# A nanobody against a Nocardia IPT/TIG domain

The starting design is a 119-residue nanobody with no settled place on its target, an IPT/TIG domain-containing protein from Nocardia. The target sequence used here may be a single domain of that protein. All structures and binding outcomes below come from prediction, and none has been measured.

Target sequence: MAPVLTSLSPASGPATTFSSVVITGSGFSNVGPLSVFFGTKATTFTIDSDTQITAISPTGTGTVQVTVKAELDGTSNGLPFTYV

Starting nanobody: QVQLQESGGGLVQPGGSLRLSCAASGFTFSDYAVYWVRQAPEKGLEWVSTITAKGGKPYYKDSVKGRFTVSRDNAKNTLYLQMNSLKPEDAAQYYCARHGEYYDESYYRGQGTQVTVSS

This is the structural model for those sequences.
């Protein structure tokens, strides 16, 4: 089953630097290879638990959808992240 | 270029042990979560284990918990899988993997290493 995202903390961050974003959801630990996307950009992350990922927001502009793709199980819903 | 090379497979008897290695190059290894996946003949890819970036937190498929140990050595750019108490169901081609950089990229994996468990 694809991962499900429920919240981002924070849901906004700097456009020109990297910052930490905690992604809360489900289905993170028992799935195949994961990727975390802010819009079209993949980024580095740590799987904290089945319900939490800590990711690094890449640089960007505007508002993008954050998604988690499980290569073997599909892509999550999106949550909005706003660059300021 | 991202490259992943698996090694250490072989033939073992049930209950035996193997240690797989995955040499990584072409990217900053410590920044990425890396994975073990496997494929038995005429089956799809199956997730086995994940180890997270930097801090190295391990996760396992339920059927291998307590028998397999994933680890990483970021100084050597190498991922490991220690497999103990091997069962015939563990026989497969084992691949290490890393996620893609952009939404439209596939994940990366090597050519794999074969694990055979004879009865």
């Amino acid at each position: 089953m694809a991962p499900v995202l429920t919240s981002l903390s924070p849901a906004s961050g700097p456009a020109t630097t990297f910052s930490s974003v905690v992604i809360t959801g489900s289905g993170f630990s028992n799935v195949g290879p994961l990727s975390v996307f802010f819009g079209t950009k993949a980024t580095t992350f740590t799987i904290d638990s089945d319900t939490q990922i800590t990711a690094i927001s890449p640089t960007g502009t505007g508002t993008v959808q954050v998604t988690v793709k499980a290569e073997l199980d599909g892509t999550s819903n999106g949550l909005p992240f706003t660059y300021v | 270029q991202v490259q992943l090379q698996e090694s250490g497979g072989g033939l073992v008897q049930p209950g035996g042990s193997l240690r797989l290695s995955c040499a990584a190059s072409g990217f900053t290894f410590s920044d990425y979560a890396v994975y073990w996946v496997r494929q038995a003949p005429e089956k799809g890819l199956e997730w086995v284990s994940t180890i997270t970036a930097k801090g190295g937190k391990p996760y396992y498929k339920d059927s291998v918990k307590g028998r397999f140990t994933v680890s990483r050595d970021n100084a050597k750019n190498t991922l490991y899988l220690q497999m103990n108490s091997l069962k015939p169901e563990d026989a497969a081609q084992y691949y290490c993997a890393r996620h893609g950089e952009y939404y439209d990229e596939s994940y990366y994996r090597g050519q794999g290493t074969q694990v055979t468990v004879s009865s």

Residues are numbered sequentially along each chain, not by an antibody scheme. Each mutant is built on the best design so far, the baseline, and compared with it.

## The flanks of CDR3

A97L, at the base of the nanobody's CDR3, underperforms the starting design in silico. Leucine adds hydrophobic bulk where there was only a methyl group, but neither version docks reliably, so there are no contacts to explain the loss. Ala97 stays.

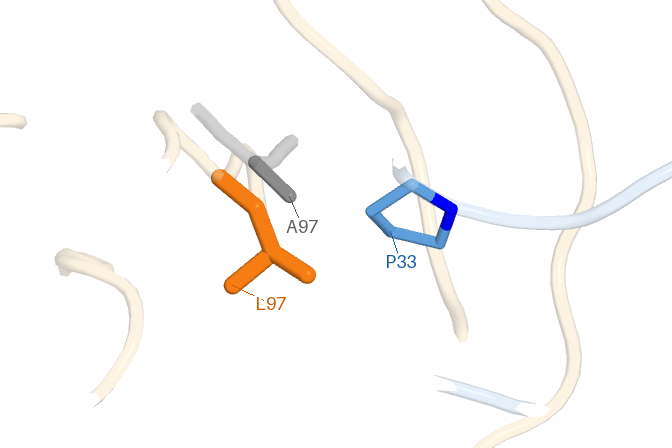
A97L near target Pro33, with the old side chain in gray, the new one in orange and the target in blue. The close-ups each come from a single predicted structure, whose polar contacts are dashed; the discussion ignores those that don't recur across predictions.

Y107N, toward the other end of CDR3, is less likely to bind, by the model. A small polar amide replaces an aromatic ring, and the complex remains undefined. The ring may be useful, though no contact supports that inference here.

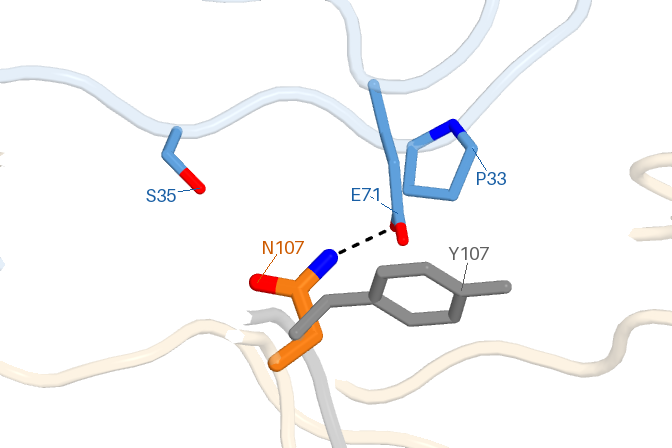
Y107N with target Pro33, Ser35 and Glu71.

Y107F outperforms the starting design in silico and becomes the baseline. The nanobody now takes up a definite position, with its Phe107 lying against target Pro33 and Glu71. Only a hydroxyl has been removed, which suggests that this spot suits a ring but accommodates a polar tip poorly.

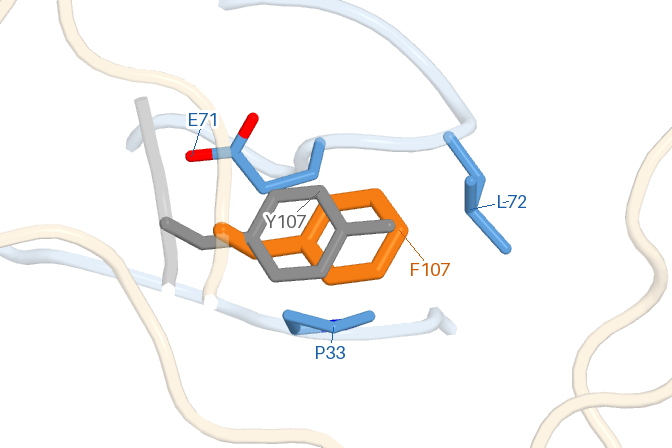
Y107F with target Pro33, Glu71 and Leu72.

## CDR2 and the body of CDR3

Y59M/E101L/E105D/S106H combines a CDR2 mutation with three in CDR3, and it underperforms by a wide margin in silico. In the baseline, nanobody Tyr59 rests on target Ser29 and Ile47, and the backbone of Glu105 hydrogen-bonds to target Lys69. Glu101 only grazes target Phe37 and Ala42, as Ser106 does target Glu71. The mutant has no dependable placement. Losing the Tyr59 ring is a plausible cause, but the four mutations cannot be separated.

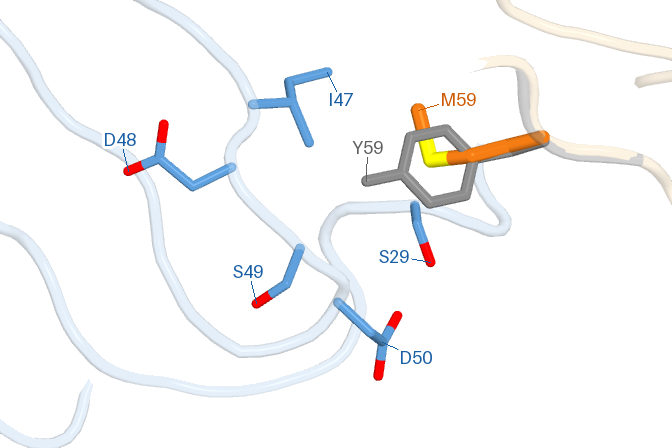
Y59M, with the mutant laid onto the baseline's pose, beside target Ser29, Ile47, Asp48 and Ser49.

With Y102N, in the middle of CDR3, the model finds binding less likely. Tyr102 skims target Phe37 and Lys69, whereas Asn102 settles against target Thr40 and the nanobody shifts. Its Tyr35 trades target Gly32 for Glu71, its Trp47 trades target Ser29 for Pro33, and its Leu45 leaves target Leu72. Nanobody Tyr59 gains a hydrogen bond to the backbone of target Ile47, apparently too little to offset the rearrangement.

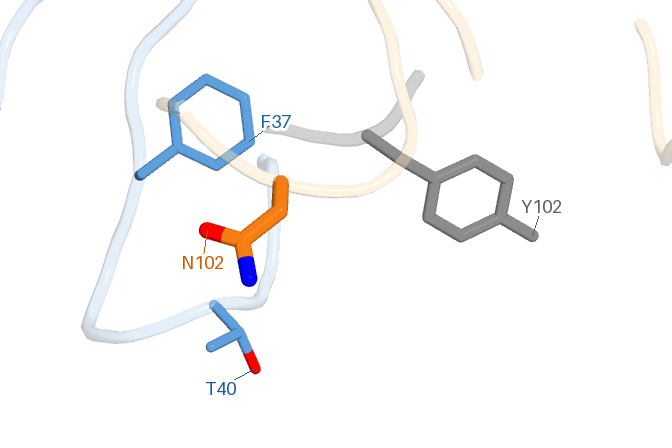
Y102N with target Phe37 and Thr40.

H99Y, early in CDR3, underperforms the baseline in silico. His99 nestles against the target strand residues Leu34, Ser35 and Phe45 and hydrogen-bonds to Ser35. With tyrosine there, the model cannot place the nanobody with confidence. The longer side chain probably fits poorly where the loop runs so close to the sheet.

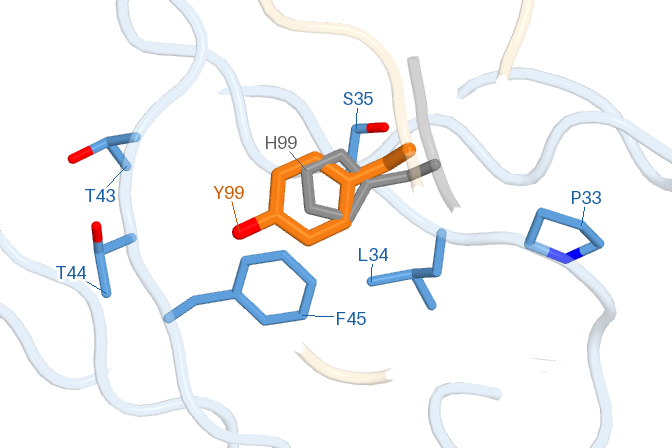
H99Y with target Leu34, Ser35, Thr43 and Phe45.

## Position 35 in CDR1

The nanobody mutation Y35L makes binding far less likely, by the model. Tyr35 covers target Gly32 and Pro33 and hydrogen-bonds to the backbone of target Leu34. Leucine is hydrophobic but offers neither a flat face nor a hydroxyl, and the defined binding mode disappears.

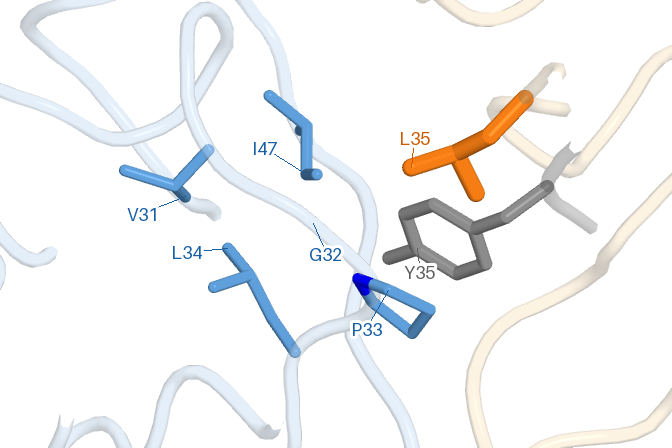
Y35L with target Gly32, Pro33 and Leu34.

Y35M also underperforms heavily in silico, again without a reliable docking position. Methionine is longer and more flexible than leucine, yet it does not stand in for the tyrosine. Together these mutants suggest that this target loop needs the ring, the hydrogen bond or both.

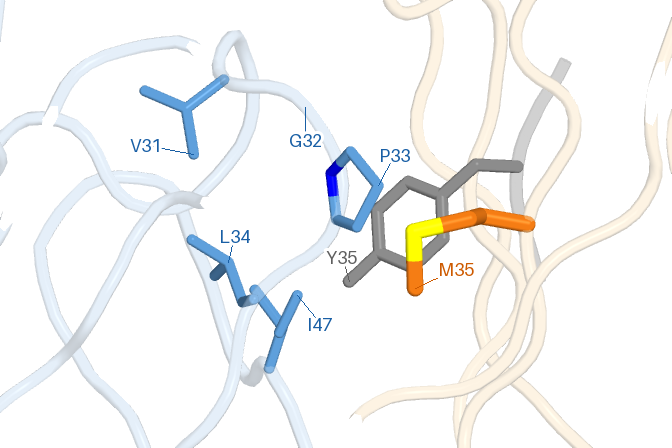
Y35M with target Val31, Gly32, Pro33 and Leu34.

## CDR3 and CDR2 along the target's strands

H99D/G100E/E101D/F107Y, all in CDR3, is much less likely to bind, by the model. It removes the histidine that meets target Leu34, Ser35 and Phe45, and restores the hydroxyl beside target Pro33 and Glu71. It also builds an acidic run through nanobody positions 100 and 101, which had only glancing contacts. No clear complex emerges. Tyr107 has already fared worse than phenylalanine, and clustered charge may add a penalty, but their shares are unknown.

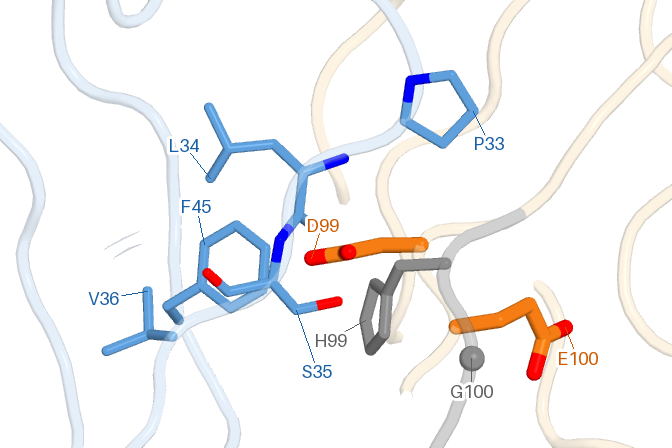
H99D and G100E, with the mutant laid onto the baseline's pose, near target Leu34, Ser35 and Phe45.

T52N, in CDR2, strongly outperforms the baseline in silico and is carried forward with Y107F. Thr52 hardly reaches target Ile47, while Asn52 lies against Thr46 and Ile47 and hydrogen-bonds to the Ile47 backbone. The amide extends farther than threonine's hydroxyl, which seems to be what this strand requires.

Elsewhere, nanobody Val37 meets target Pro33, Tyr59 bonds to the target Ile47 backbone, and Tyr103 pairs backbone to backbone with target Thr40. In exchange, nanobody Trp47 loses its contact with target Ser29 and its bond to the Val31 backbone, and nanobody Lys57 loses its bond to the target Asp48 backbone.

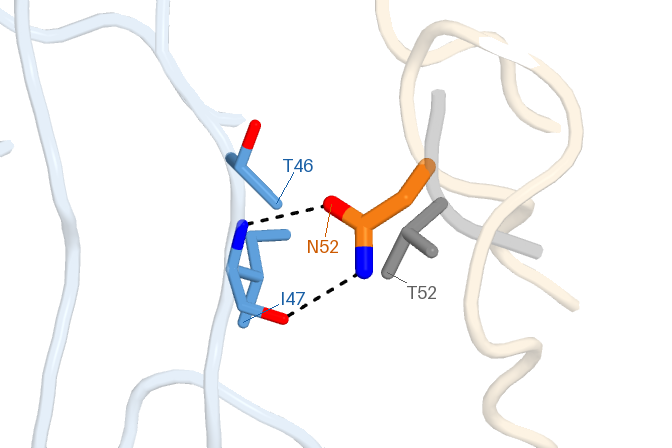
T52N with target Thr46 and Ile47.

A53G/H99N/G100S/E101P, with one mutation in CDR2 and three in CDR3, is more likely to bind, by the model, and all four join the baseline. Gly53 gives up alanine's faint contact with target Phe45. His99 had been leaning on target Ser35 and Phe45, whereas Asn99 sits against Leu34 and hydrogen-bonds to Ser35. Ser100 bonds to target Ser35 through its backbone, where glycine only brushed the surface. Pro101, which has no backbone NH, loses the main-chain bond that Glu101 was making to target Ala42 and just skims Phe37 and Ala42.

Nanobody Trp47 and Lys57 regain target Ser29 and Asp48 respectively, while nanobody Val37 and Tyr103 let go of Pro33 and Thr40. A better fit around target Ser35 or a stiffer loop could explain the gain, but no single mutation can be credited.

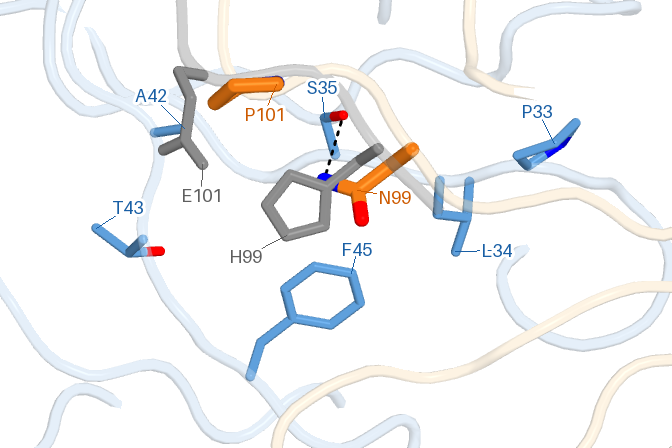
H99N and E101P with target Leu34, Ser35, Ala42 and Phe45.

N52Q lengthens the CDR2 amide by a methylene and underperforms in silico. Gln52 keeps both the contact with target Ile47 and the bond to its backbone, but no longer rests on Thr46. Nanobody Tyr59 loses its bond to the target Ser49 backbone, although Asn99 gains one to the target Leu34 backbone. With threonine and glutamine both behind asparagine, reach appears to matter here.

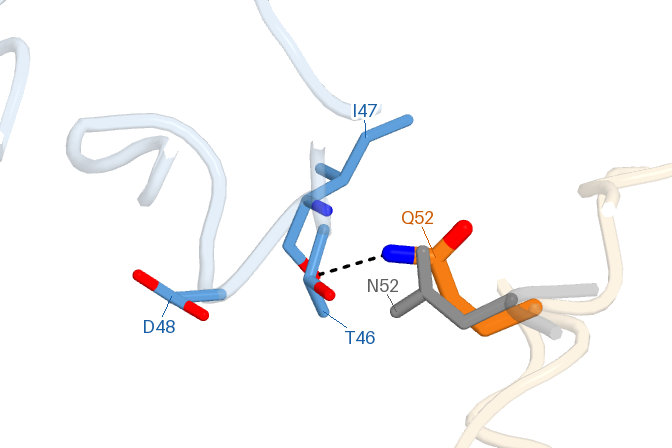
N52Q with target Thr46, Ile47 and Asp48.

P101I, in CDR3, performs about on a par with the baseline in silico, so Pro101 stays. Isoleucine makes fuller contact with target Ala42, and nanobody Asn99 picks up a bond to the target Leu34 backbone, without a net benefit. This suggests that proline's rigidity is not essential.

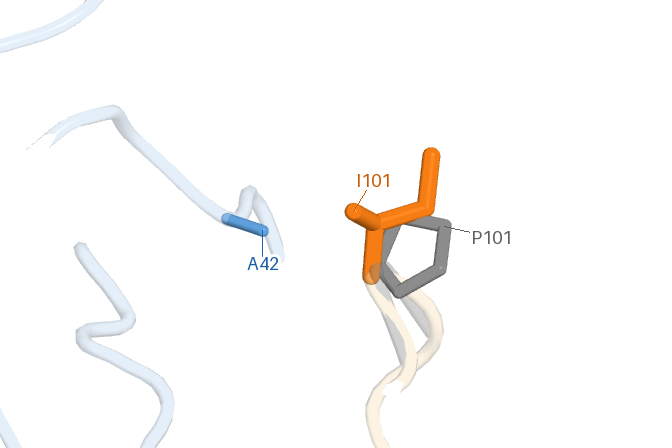
P101I beside target Ala42.

## Around target Pro33 and Ser35

The CDR3 mutation F107E leaves the nanobody far less likely to bind, by the model. In this baseline, Phe107 fits against target Pro33, Glu71 and Leu72, and its backbone hydrogen-bonds to Glu71. With glutamate, the docking becomes uncertain. Removing the ring from a largely nonpolar patch and bringing a negative charge near target Glu71 are both probably costly.

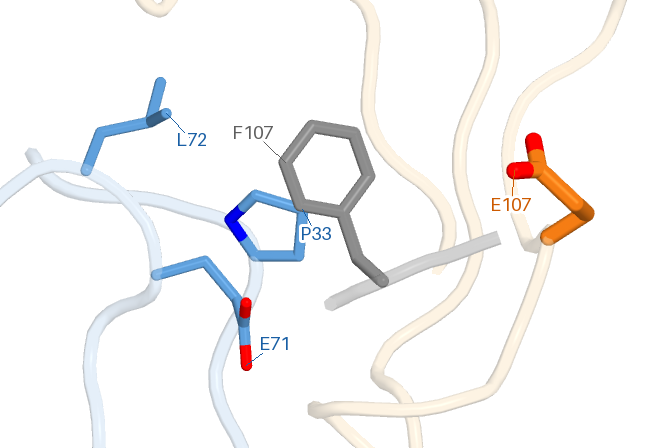
F107E, with the mutant laid onto the baseline's pose, near target Pro33, Glu71 and Leu72.

N99Y, also in CDR3, underperforms sharply in silico. Tyr99 does find contacts, lying on target Ser35 and Phe45 and bonding to the Thr43 backbone. However, asparagine's contact with target Leu34 and its bond to Ser35 are gone, as are the bonds from nanobody Ser100 to target Ser35 and from nanobody Tyr59 to target Ser49. As with H99Y, the large ring seems to disturb a close fit.

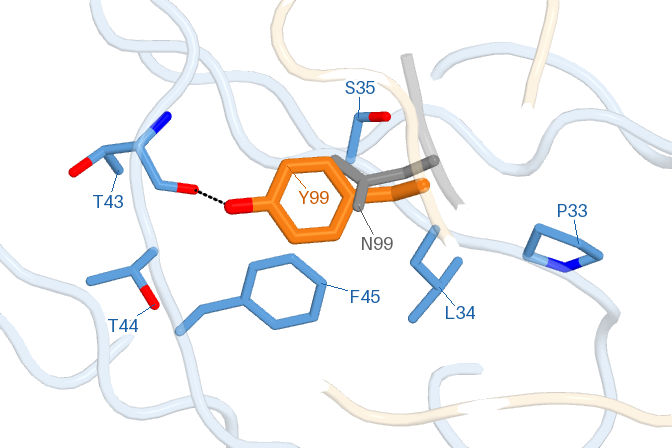
N99Y with target Leu34, Ser35, Thr43 and Phe45.

Y35P/Y59R/N99L/P101L spans all three CDRs, and the model makes it much less likely to bind. Proline removes the Tyr35 ring from target Gly32 and Pro33. Arginine replaces Tyr59, which lies on target Ser29 and Ile47 and bonds to the backbone of Ile47, Asp48 and Ser49. Leu99 has no side-chain group to bond with target Ser35, while Leu101 alters a marginal contact. The nanobody no longer has a credible placement, and with several anchors changed at once, the loss cannot be assigned to any one.

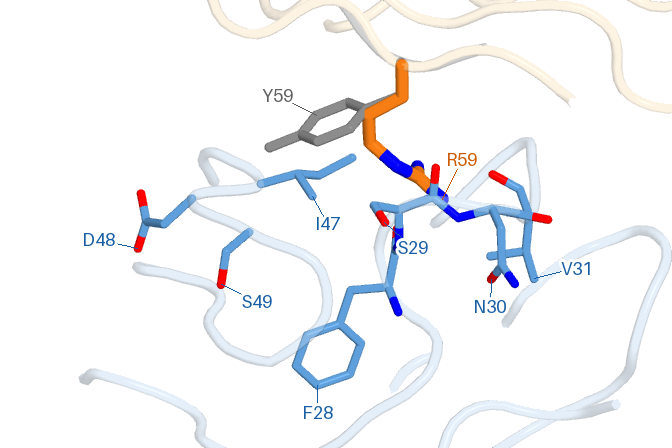
Y59R, with the mutant laid onto the baseline's pose, near target Ser29, Ile47, Asp48 and Ser49.

## The whole interface

The best design is T52N/A53G/H99N/G100S/E101P/Y107F. It far outperforms the starting nanobody in silico, and its interface is predicted with confidence.

Final nanobody: QVQLQESGGGLVQPGGSLRLSCAASGFTFSDYAVYWVRQAPEKGLEWVSTINGKGGKPYYKDSVKGRFTVSRDNAKNTLYLQMNSLKPEDAAQYYCARNSPYYDESFYRGQGTQVTVSS

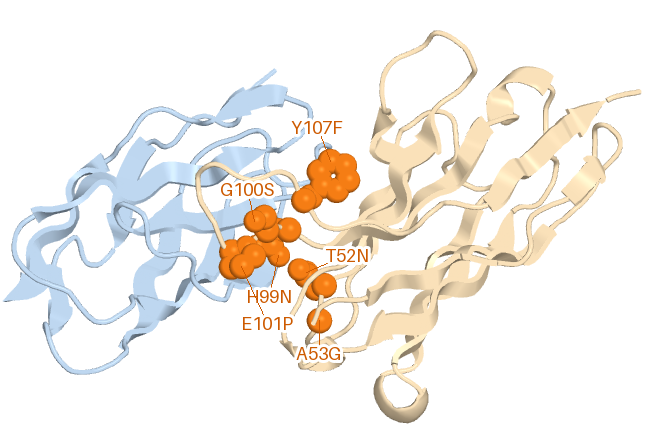
The final complex, with the target in pale blue, the nanobody in pale orange and the side chains that differ from the start as orange spheres.

The predictions favor aromatic cover for the target's loops. Nanobody Tyr35 lies over target Gly32 and Pro33 while bonding to the Leu34 backbone, and Phe107 presents a plain ring to target Pro33, Glu71 and Leu72. From the framework, Trp47 covers target Ser29 through Gly32 and Leu45 meets target Leu72, though neither was mutated.

Along the target's strands, the predictions favor hydrogen bonds from side chains of suitable length. Asparagine does best among the residues tried at nanobody position 52, facing the target Ile47 backbone. A compact polar residue suits position 99, facing target Ser35, although Asn99 arrived with other mutations. Nanobody Tyr59 and Lys57 hold the target backbone between Ile47 and Ser49, and the CDR3 main chain bonds to target Ser35, Lys69 and Glu71. Nanobody position 101 is more tolerant, accepting proline or isoleucine.

In the nanobody, the model disfavors aliphatic replacements for Tyr35, tyrosine at 99, asparagine at 102, and a hydroxyl, amide or acid at 107. Added contacts are not enough to improve predicted binding, and the designs it favors keep the rings on the target's loops while compact polar groups meet its strands.